The target was the ferredoxin subunit of a bacterial 3-phenylpropionate/trans-cinnamate dioxygenase: MTDWIDTVAFDEIDDEDVVRFDHAGRTFAIYRVDDEVYASDGLCTHEHVHLCDGLVMGHVIECPKHNGRFDVRDGRPLGAPVCEKLRTYPARVEGGRVLIEI

The starting binder was a nanobody, numbered here sequentially rather than by an antibody scheme: QVQLVESGGGSVQAGGSLRLSCVASGDTSSIVAMGWFRQAPGKEREGVAALRTFTGKTYYADSVKGRFTVSLDNAKNTVYLQMNSLKPEDTALYYCAAAEVRYGSLLRVSSYDYWGQGTQVTVSA

The two are predicted to dock like this:
């Protein structure tokens, strides 16, 4: 059983961009690509740096320190140096707000 | 702690240009974004332009796109706002801001931890 939680206004995330969201001692990254939203754990699996400080290019998030890349849709690693999948969470826009299911 | 000092404000006729500067000092190593805001009399402070210090990505309010350019000189810890084609509605007190964590839009006041004193820009018709 999981809950949908309210995170951030959709309009507060620019296109092809990412913001940080913290909840209950956990940190998450919330992405916007076109009119779609995605969510993942907030820390890169290779290094424990915040993905919200990285670069979004299409559906790819690039980690700020070591340029590891993941697909934001499913968290799959897109080559070295990262090899461990990034955990993702269902996300949707409702009433102008981004909700994620954790 | 981070201190921000703006300069470059002044009076100019419509159609003119100004370049604002903001020098950051103190413990700047944790700053992830810097931005420019403005507040006209009787109005709320609004975001104008911002940039991410790590990636260089820039953000602009719709009202200034194509006219204003934000940039960063890392060597001088200085962020600039080049304002071209100025209009009377650009008249405001302009503030520099810096953020340690990115929680939301970089054009929202609530995203920023440190603020300068402001520099006045006045654009006459």
């Amino acid at each position: 059983m999981t809950d949908w939680i309210d995170t951030v206004a959709f309009d507060e995330i620019d296109d092809e961009d990412v913001v940080r969201f913290d909840h209950a001692g956990r940190t998450f990254a919330i992405y916007r690509v076109d009119d779609e939203v995605y969510a993942s754990d907030g820390l890169c699996t290779h290094e424990h740096v915040h993905l919200c400080d990285g670069l979004v290019m299409g559906h790819v998030i690039e980690c700020p320190k070591h340029n590891g890349r993941f697909d934001v849709r499913d968290g799959r690693p897109l080559g070295a140096p990262v090899c461990e999948k990034l955990r993702t969470y269902p996300a949707r826009v409702e009433g102008g707000r981004v909700l994620i299911e954790i | 702690q981070v201190q921000l000092v703006e300069s470059g404000g002044g009076s100019v006729q419509a159609g003119g240009s100004l370049r604002l500067s903001c020098v950051a000092s103190g413990d700047t190593s944790s700053i992830v974004a810097m931005g420019w805001f403005r507040q006209a009399p009787g109005k709320e402070r609004e975001g104008v332009a911002a940039l991410r210090t790590f990636t260089g990505k820039t953000y602009y309010a719709d009202s200034v796109k194509g006219r204003f350019t934000v940039s960063l000189d890392n060597a001088k810890n200085t962020v600039y706002l080049q304002m071209n084609s100025l209009k009377p509605e650009d008249t405001a007190l302009y503030y520099c801001a810096a953020a340690e964590v990115r929680y939301g839009s970089l054009l929202r006041v609530s995203s920023y931890d440190y603020w300068g004193q402001g520099t006045q820009v006045t654009v006459s018709a």

The site was strongly acidic. It comprised the target's helical E12, loop residues D14 and D15, strand residues between E16 and D22, and a patch formed by C52, D53, G54, L55 and P64. The binder met it mainly through CDR2 (including positions 52 to 59) and CDR3 (including 101 to 108). All structures and binding effects described here were computed, not measured.

The first step was R52T+R102Q. Binder R52 formed a salt bridge with target D17 and hydrogen bonds to the backbone from C52 to G54. Binder R102 paired with target D14 and D17 and bonded to the V18 backbone. Relative to the starting baseline, predicted affinity was greatly lowered. No reliable pose emerged. Removing both positive charges near D17 may have been responsible, but the changes could not be separated.

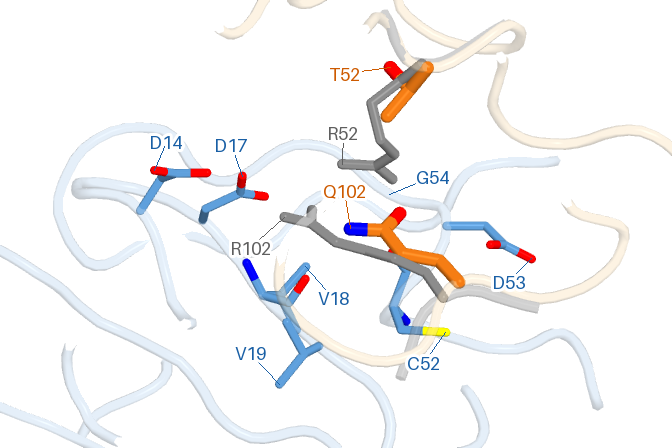
R52T+R102Q laid onto the earlier pose near target D14, D17 and C52 to G54, with old side chains gray, new ones orange and target residues blue. Throughout, dashed lines are the polar contacts of just the one model drawn; the discussion ignores those that don't recur across predictions.

R102E reversed the charge of the arginine that paired with target D14 and D17. The modelled interaction lost a great deal of strength against the baseline. The variant could not be placed with confidence, and repulsion between glutamate and those aspartates was the likely cause.

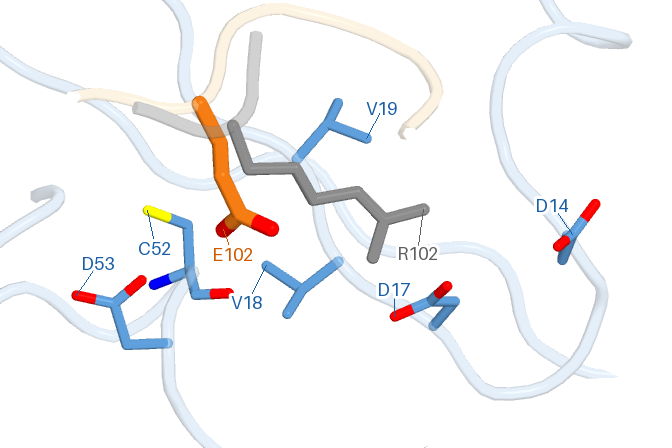
R102E with target D14, D17, V18 and V19.

R52Y+R102H+G104R+R108A replaced both arginines at target D17, a glycine that grazed target E12 and V19, and the arginine paired with E12. Predicted binding was far weaker than the baseline's. No dependable complex formed in the model. Losing the original salt-bridging residues together was a plausible reason, though no single change could be blamed.

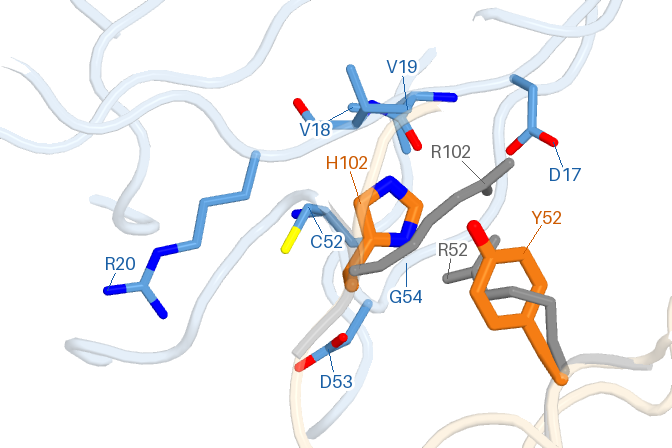
R52Y and R102H laid onto the earlier pose near target D17, V18, R20 and C52 to G54.

R52K+T55V altered CDR2, where R52 linked target D17 to the C52 to G54 backbone and T55 rested on target L55. The variant showed a gain in predicted affinity and became the baseline. K52 kept the salt bridge and the bonds to C52 and G54, while V55 lay against target G54 and P64. Binder K57 gave up its salt bridge to D17 and settled on target L55. Lysine probably preserved the essential chemistry while valine suited the nonpolar patch, but neither was tested alone.

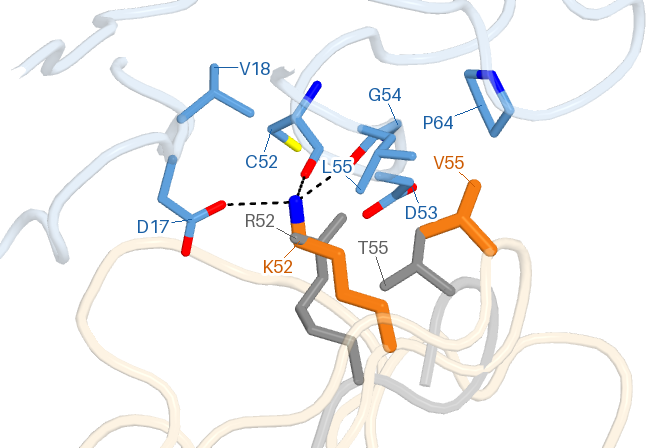
R52K+T55V with target D17, C52, G54, L55 and P64.

Next came F54L+K57R+R108P+S111N. Binder F54 lay on target D53 and P64, K57 touched the target's E16 backbone and L55, R108 paired with target E12, and S111 had no lasting contact. The variant was predicted to be a better binder than the baseline, and all four changes were carried forward. L54 stayed on P64, and R57 added a bond to the D15 backbone and a salt bridge to D17, which binder R102 relinquished. P108 and N111 made no persistent contact. The reach of R57 may have helped, although credit belonged only to the set.

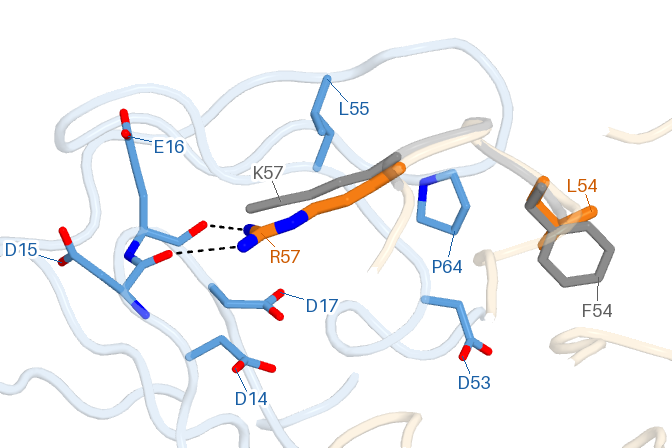
F54L and K57R with target D15, E16, D17, D53 and P64.

L54W+R57H+R102P+G104R changed the leucine on target P64, the arginine at target D17 and the glycine near target V19. It also replaced R102, which by then paired with target D53 and bonded to the V18 and C52 backbone. Against the baseline, it likely lost on binding by a wide margin. The model found no convincing pose. Lost hydrogen bonds, added bulk or a proline-constrained CDR3 could each have contributed.

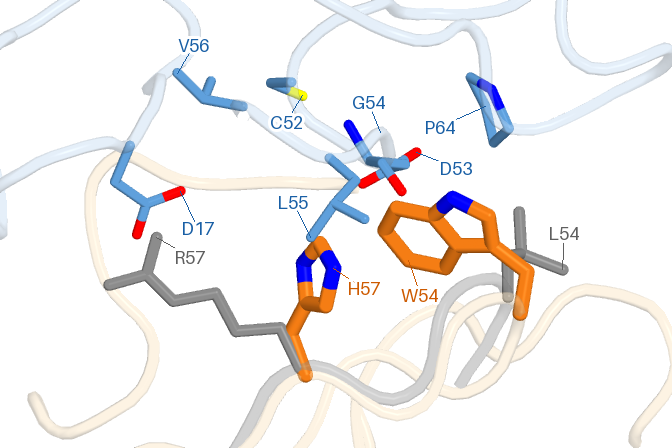
L54W and R57H laid onto the earlier pose near target D17, D53, L55 and P64.

K52N+S105I removed the lysine paired with target D17 and the serine hydroxyl bonded to target D14. Relative to the baseline, computed affinity fell sharply. The pose was unresolved. Asparagine was probably a poor substitute for a long, charged side chain, but the lost hydroxyl may also have mattered.

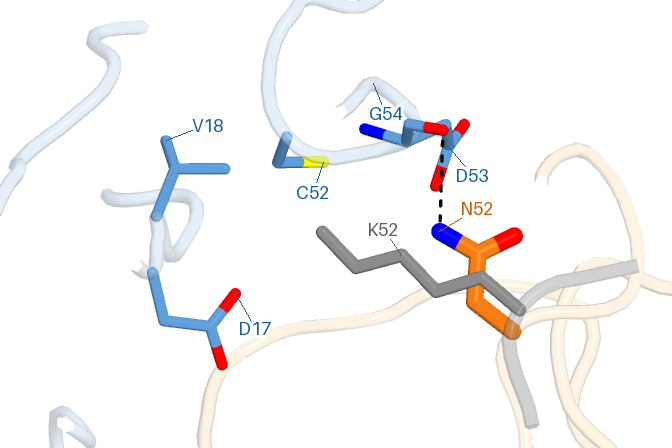
K52N with target D17 and C52 to G54.

R57K+R102Q replaced the arginine at target D15 to D17 and the one at target V18, C52 and D53. The modelled interaction gained strength, making this the new baseline. K57 kept contact with target E16 and L55. Q102 hydrogen-bonded to target D17 and the V18 backbone, and its main chain bonded to that of R20. Binder V101 returned to target R20, and S105 regained its main-chain bond with target E12. Glutamine seemed to seat CDR3 well without needing a charge. Its presence in the first step suggested that R52T, or that particular combination, had caused the loss there.

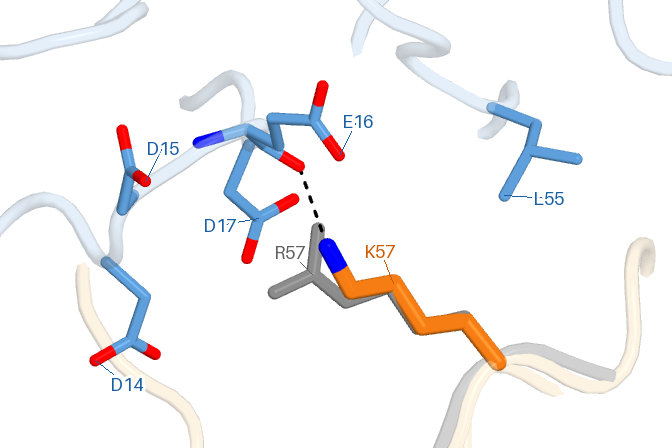
R57K with target D15, E16, D17 and L55.

K52N+K57V exchanged the lysine at target D17 and the lysine along target E16 and L55. Predicted binding was much weaker than the baseline's. No trustworthy pose was obtained. The result again pointed to a need for positive charge at binder position 52, although valine also removed a hydrogen-bond donor at 57.

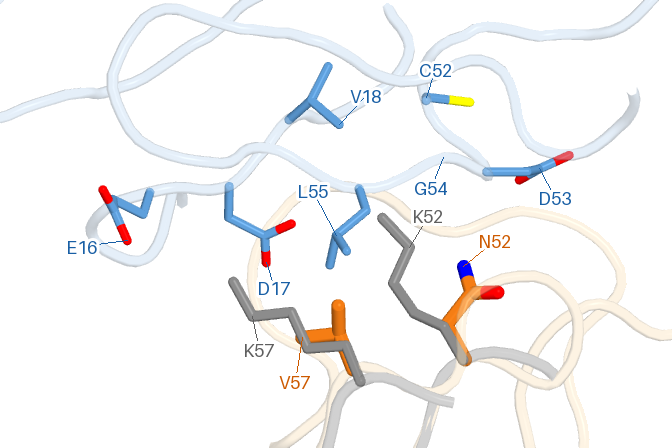
K52N+K57V laid onto the earlier pose near target E16, D17, C52 and L55.

P108R replaced a CDR3 proline that had no stable contact with the target. The result was a gain in predicted affinity, and the change was kept. R108 again lay against target E12 and formed a salt bridge with it, the likely source of the gain. This suggested that the earlier step containing R108P had improved despite the proline.

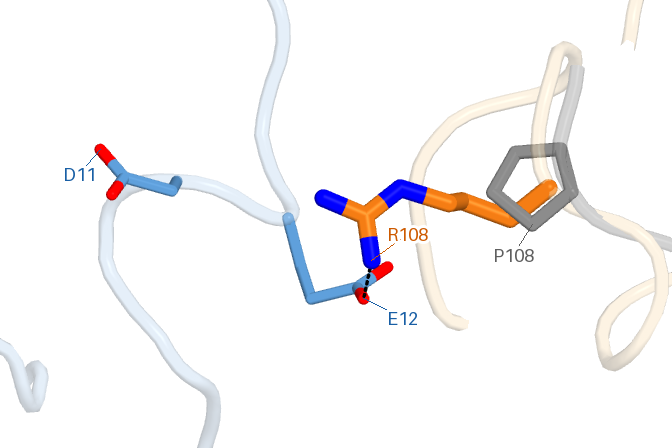
P108R with target D11 and E12.

L106A shortened a CDR3 leucine that only brushed target D14. The variant was predicted to be a worse binder than the baseline. A106 remained marginal, but binder Q102 lost its bonds to target D17 and V18, and V55 left target L55. Leucine may have supported the loop's shape from outside the main interface.

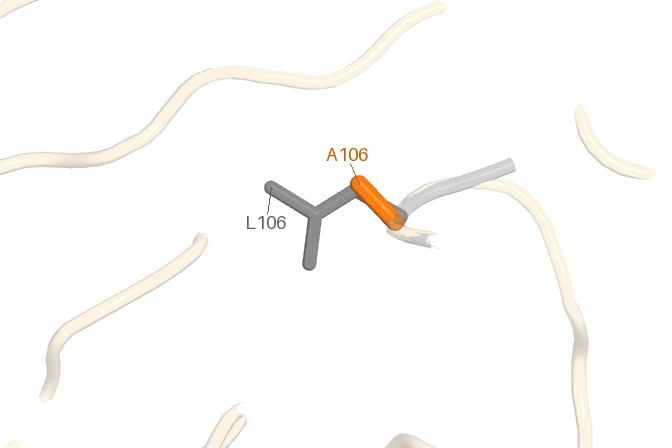
L106A, with no target residue near enough to be drawn.

L54M changed the CDR2 leucine resting on target D53 and P64. Against the baseline, it likely tied on binding, and leucine was retained. Methionine touched the same residues, although binder V55 lost contact with target L55. Either flexible, nonpolar side chain appeared able to cover this surface.

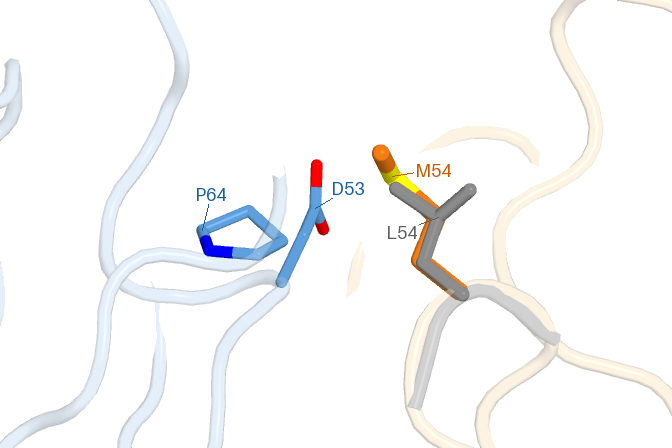
L54M with target D53 and P64.

K52L+Y59I replaced the lysine paired with target D17 and the tyrosine that lay on target D14 and hydrogen-bonded to D17. Relative to the baseline, predicted affinity was greatly lowered. The model gave no credible pose. Two hydrocarbon side chains probably left D17 short of polar partners, though their shares of the loss were unknown.

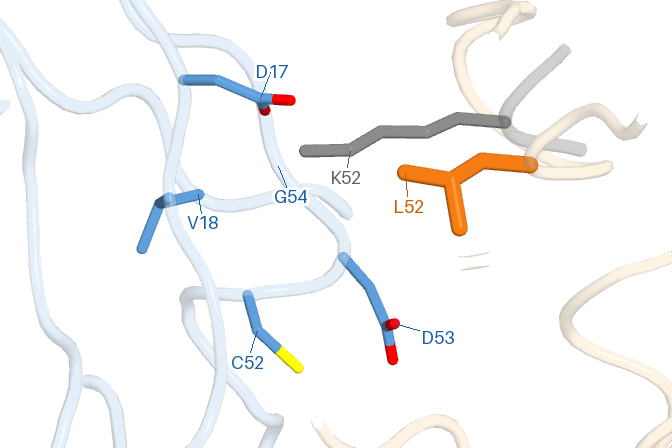
K52L with target D17 and C52 to G54.

L106F put an aromatic ring in place of the leucine at the fringe of target D14. The modelled interaction lost strength against the baseline. F106 only skimmed target D14 and D17, and no established contact disappeared. The contacts did not explain the loss, but together with L106A it suggested a preference for leucine's size and shape.

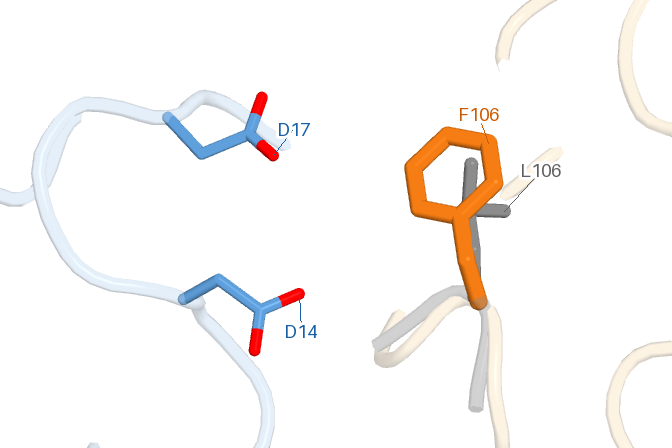
L106F with target D14 and D17.

V55I+Y59K+Y103H+G104D changed the valine on target G54, L55 and P64, the tyrosine at target D14 and D17, the tyrosine at target R20 and D22, and the glycine beside target E12. Predicted binding was far weaker than the baseline's. I55 kept valine's contacts, but K59 lost D17, and H103 lost D22 and scarcely reached R20. D104 brought a negative charge close to E12, and binder Q102 lost its bonds to D17 and V18. Repulsion and the missing tyrosine contacts were both plausible causes.

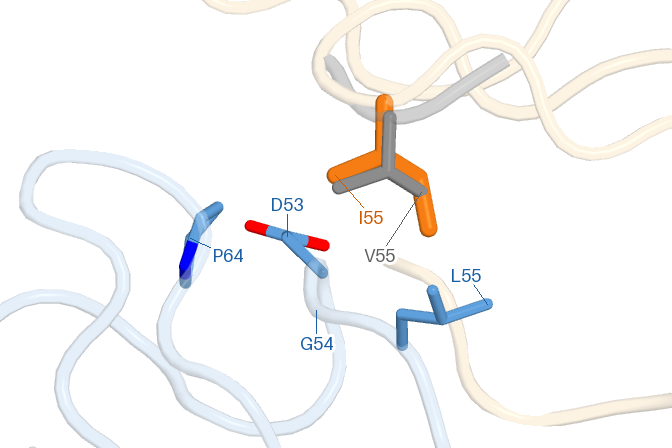
V55I with target G54, L55 and P64.

L106D introduced an acid in place of the leucine bordering target D14. The variant showed a large loss in predicted affinity. D106 made no lasting contact, while binder K52 lost its salt bridge to target D17 and its bond to G54. Removing leucine's presumed support while adding negative charge near an acidic surface may have disturbed the whole pose.

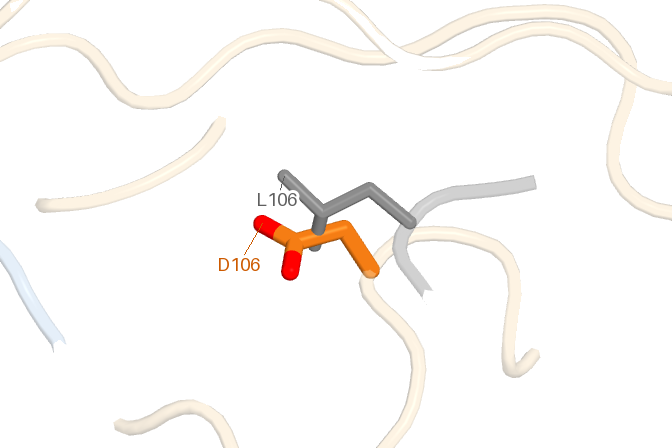
L106D, with no target residue within drawing range.

Q102Y replaced the glutamine bonded to target D17 and the backbone of V18 and R20. It was predicted to bind less well than the baseline. Tyrosine instead lay against target C52 and D53 and hydrogen-bonded to both, while binder V101 left target R20 and S105 lost its main-chain bond to target E12. The ring apparently drew CDR3 away from the strand, and its new contacts did not compensate.

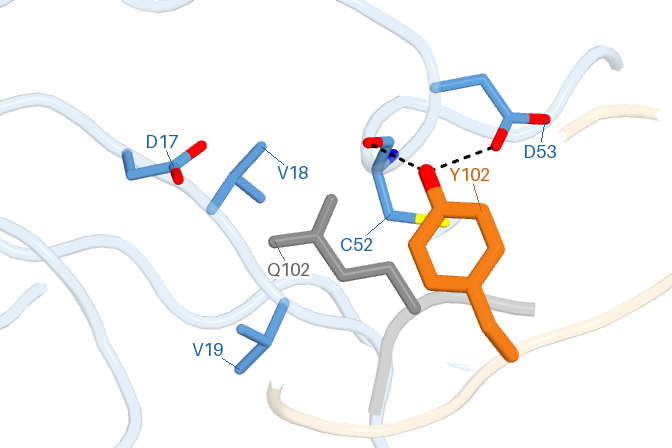
Q102Y with target D17, V18, C52 and D53.

The best design overall was the baseline reached with P108R, which differed from the start by R52K+F54L+T55V+R102Q+S111N. It had a confidently modelled interface and was predicted to bind far better than the starting nanobody: QVQLVESGGGSVQAGGSLRLSCVASGDTSSIVAMGWFRQAPGKEREGVAALKTLVGKTYYADSVKGRFTVSLDNAKNTVYLQMNSLKPEDTALYYCAAAEVQYGSLLRVSNYDYWGQGTQVTVSA

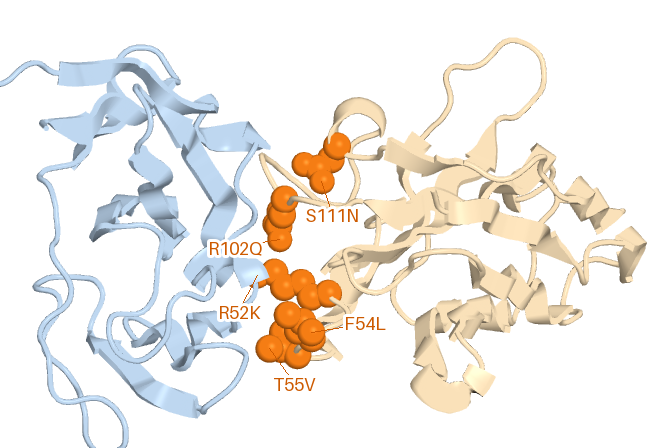
The final complex, with the target pale blue, the binder pale orange and side chains that differ from the start as orange spheres.

The predictions favored a binder that surrounded target D17 with hydrogen-bond donors: a long, positive side chain at 52, tyrosine at 59 and glutamine at 102, where arginine was also tolerated. Every variant without lysine or arginine at 52 lost its pose, although each carried other changes too. On the patch around target P64, the models favored leucine or methionine at 54 beside valine at 55. Binder K57 held the target's E16 backbone, V101 and Y103 covered target R20, with Y103 also reaching D22, and S105 bonded to target E12 and D14. Single changes supported arginine at 108 opposite E12, and leucine at 106 despite its slight contact.

The predictions argued against acids at binder positions 102 and 106, and probably 104, against tyrosine at 102, and against shrinking or enlarging L106. They favored positive charge where it met a specific target carboxylate, with neutral polar and nonpolar side chains fitting the surface in between.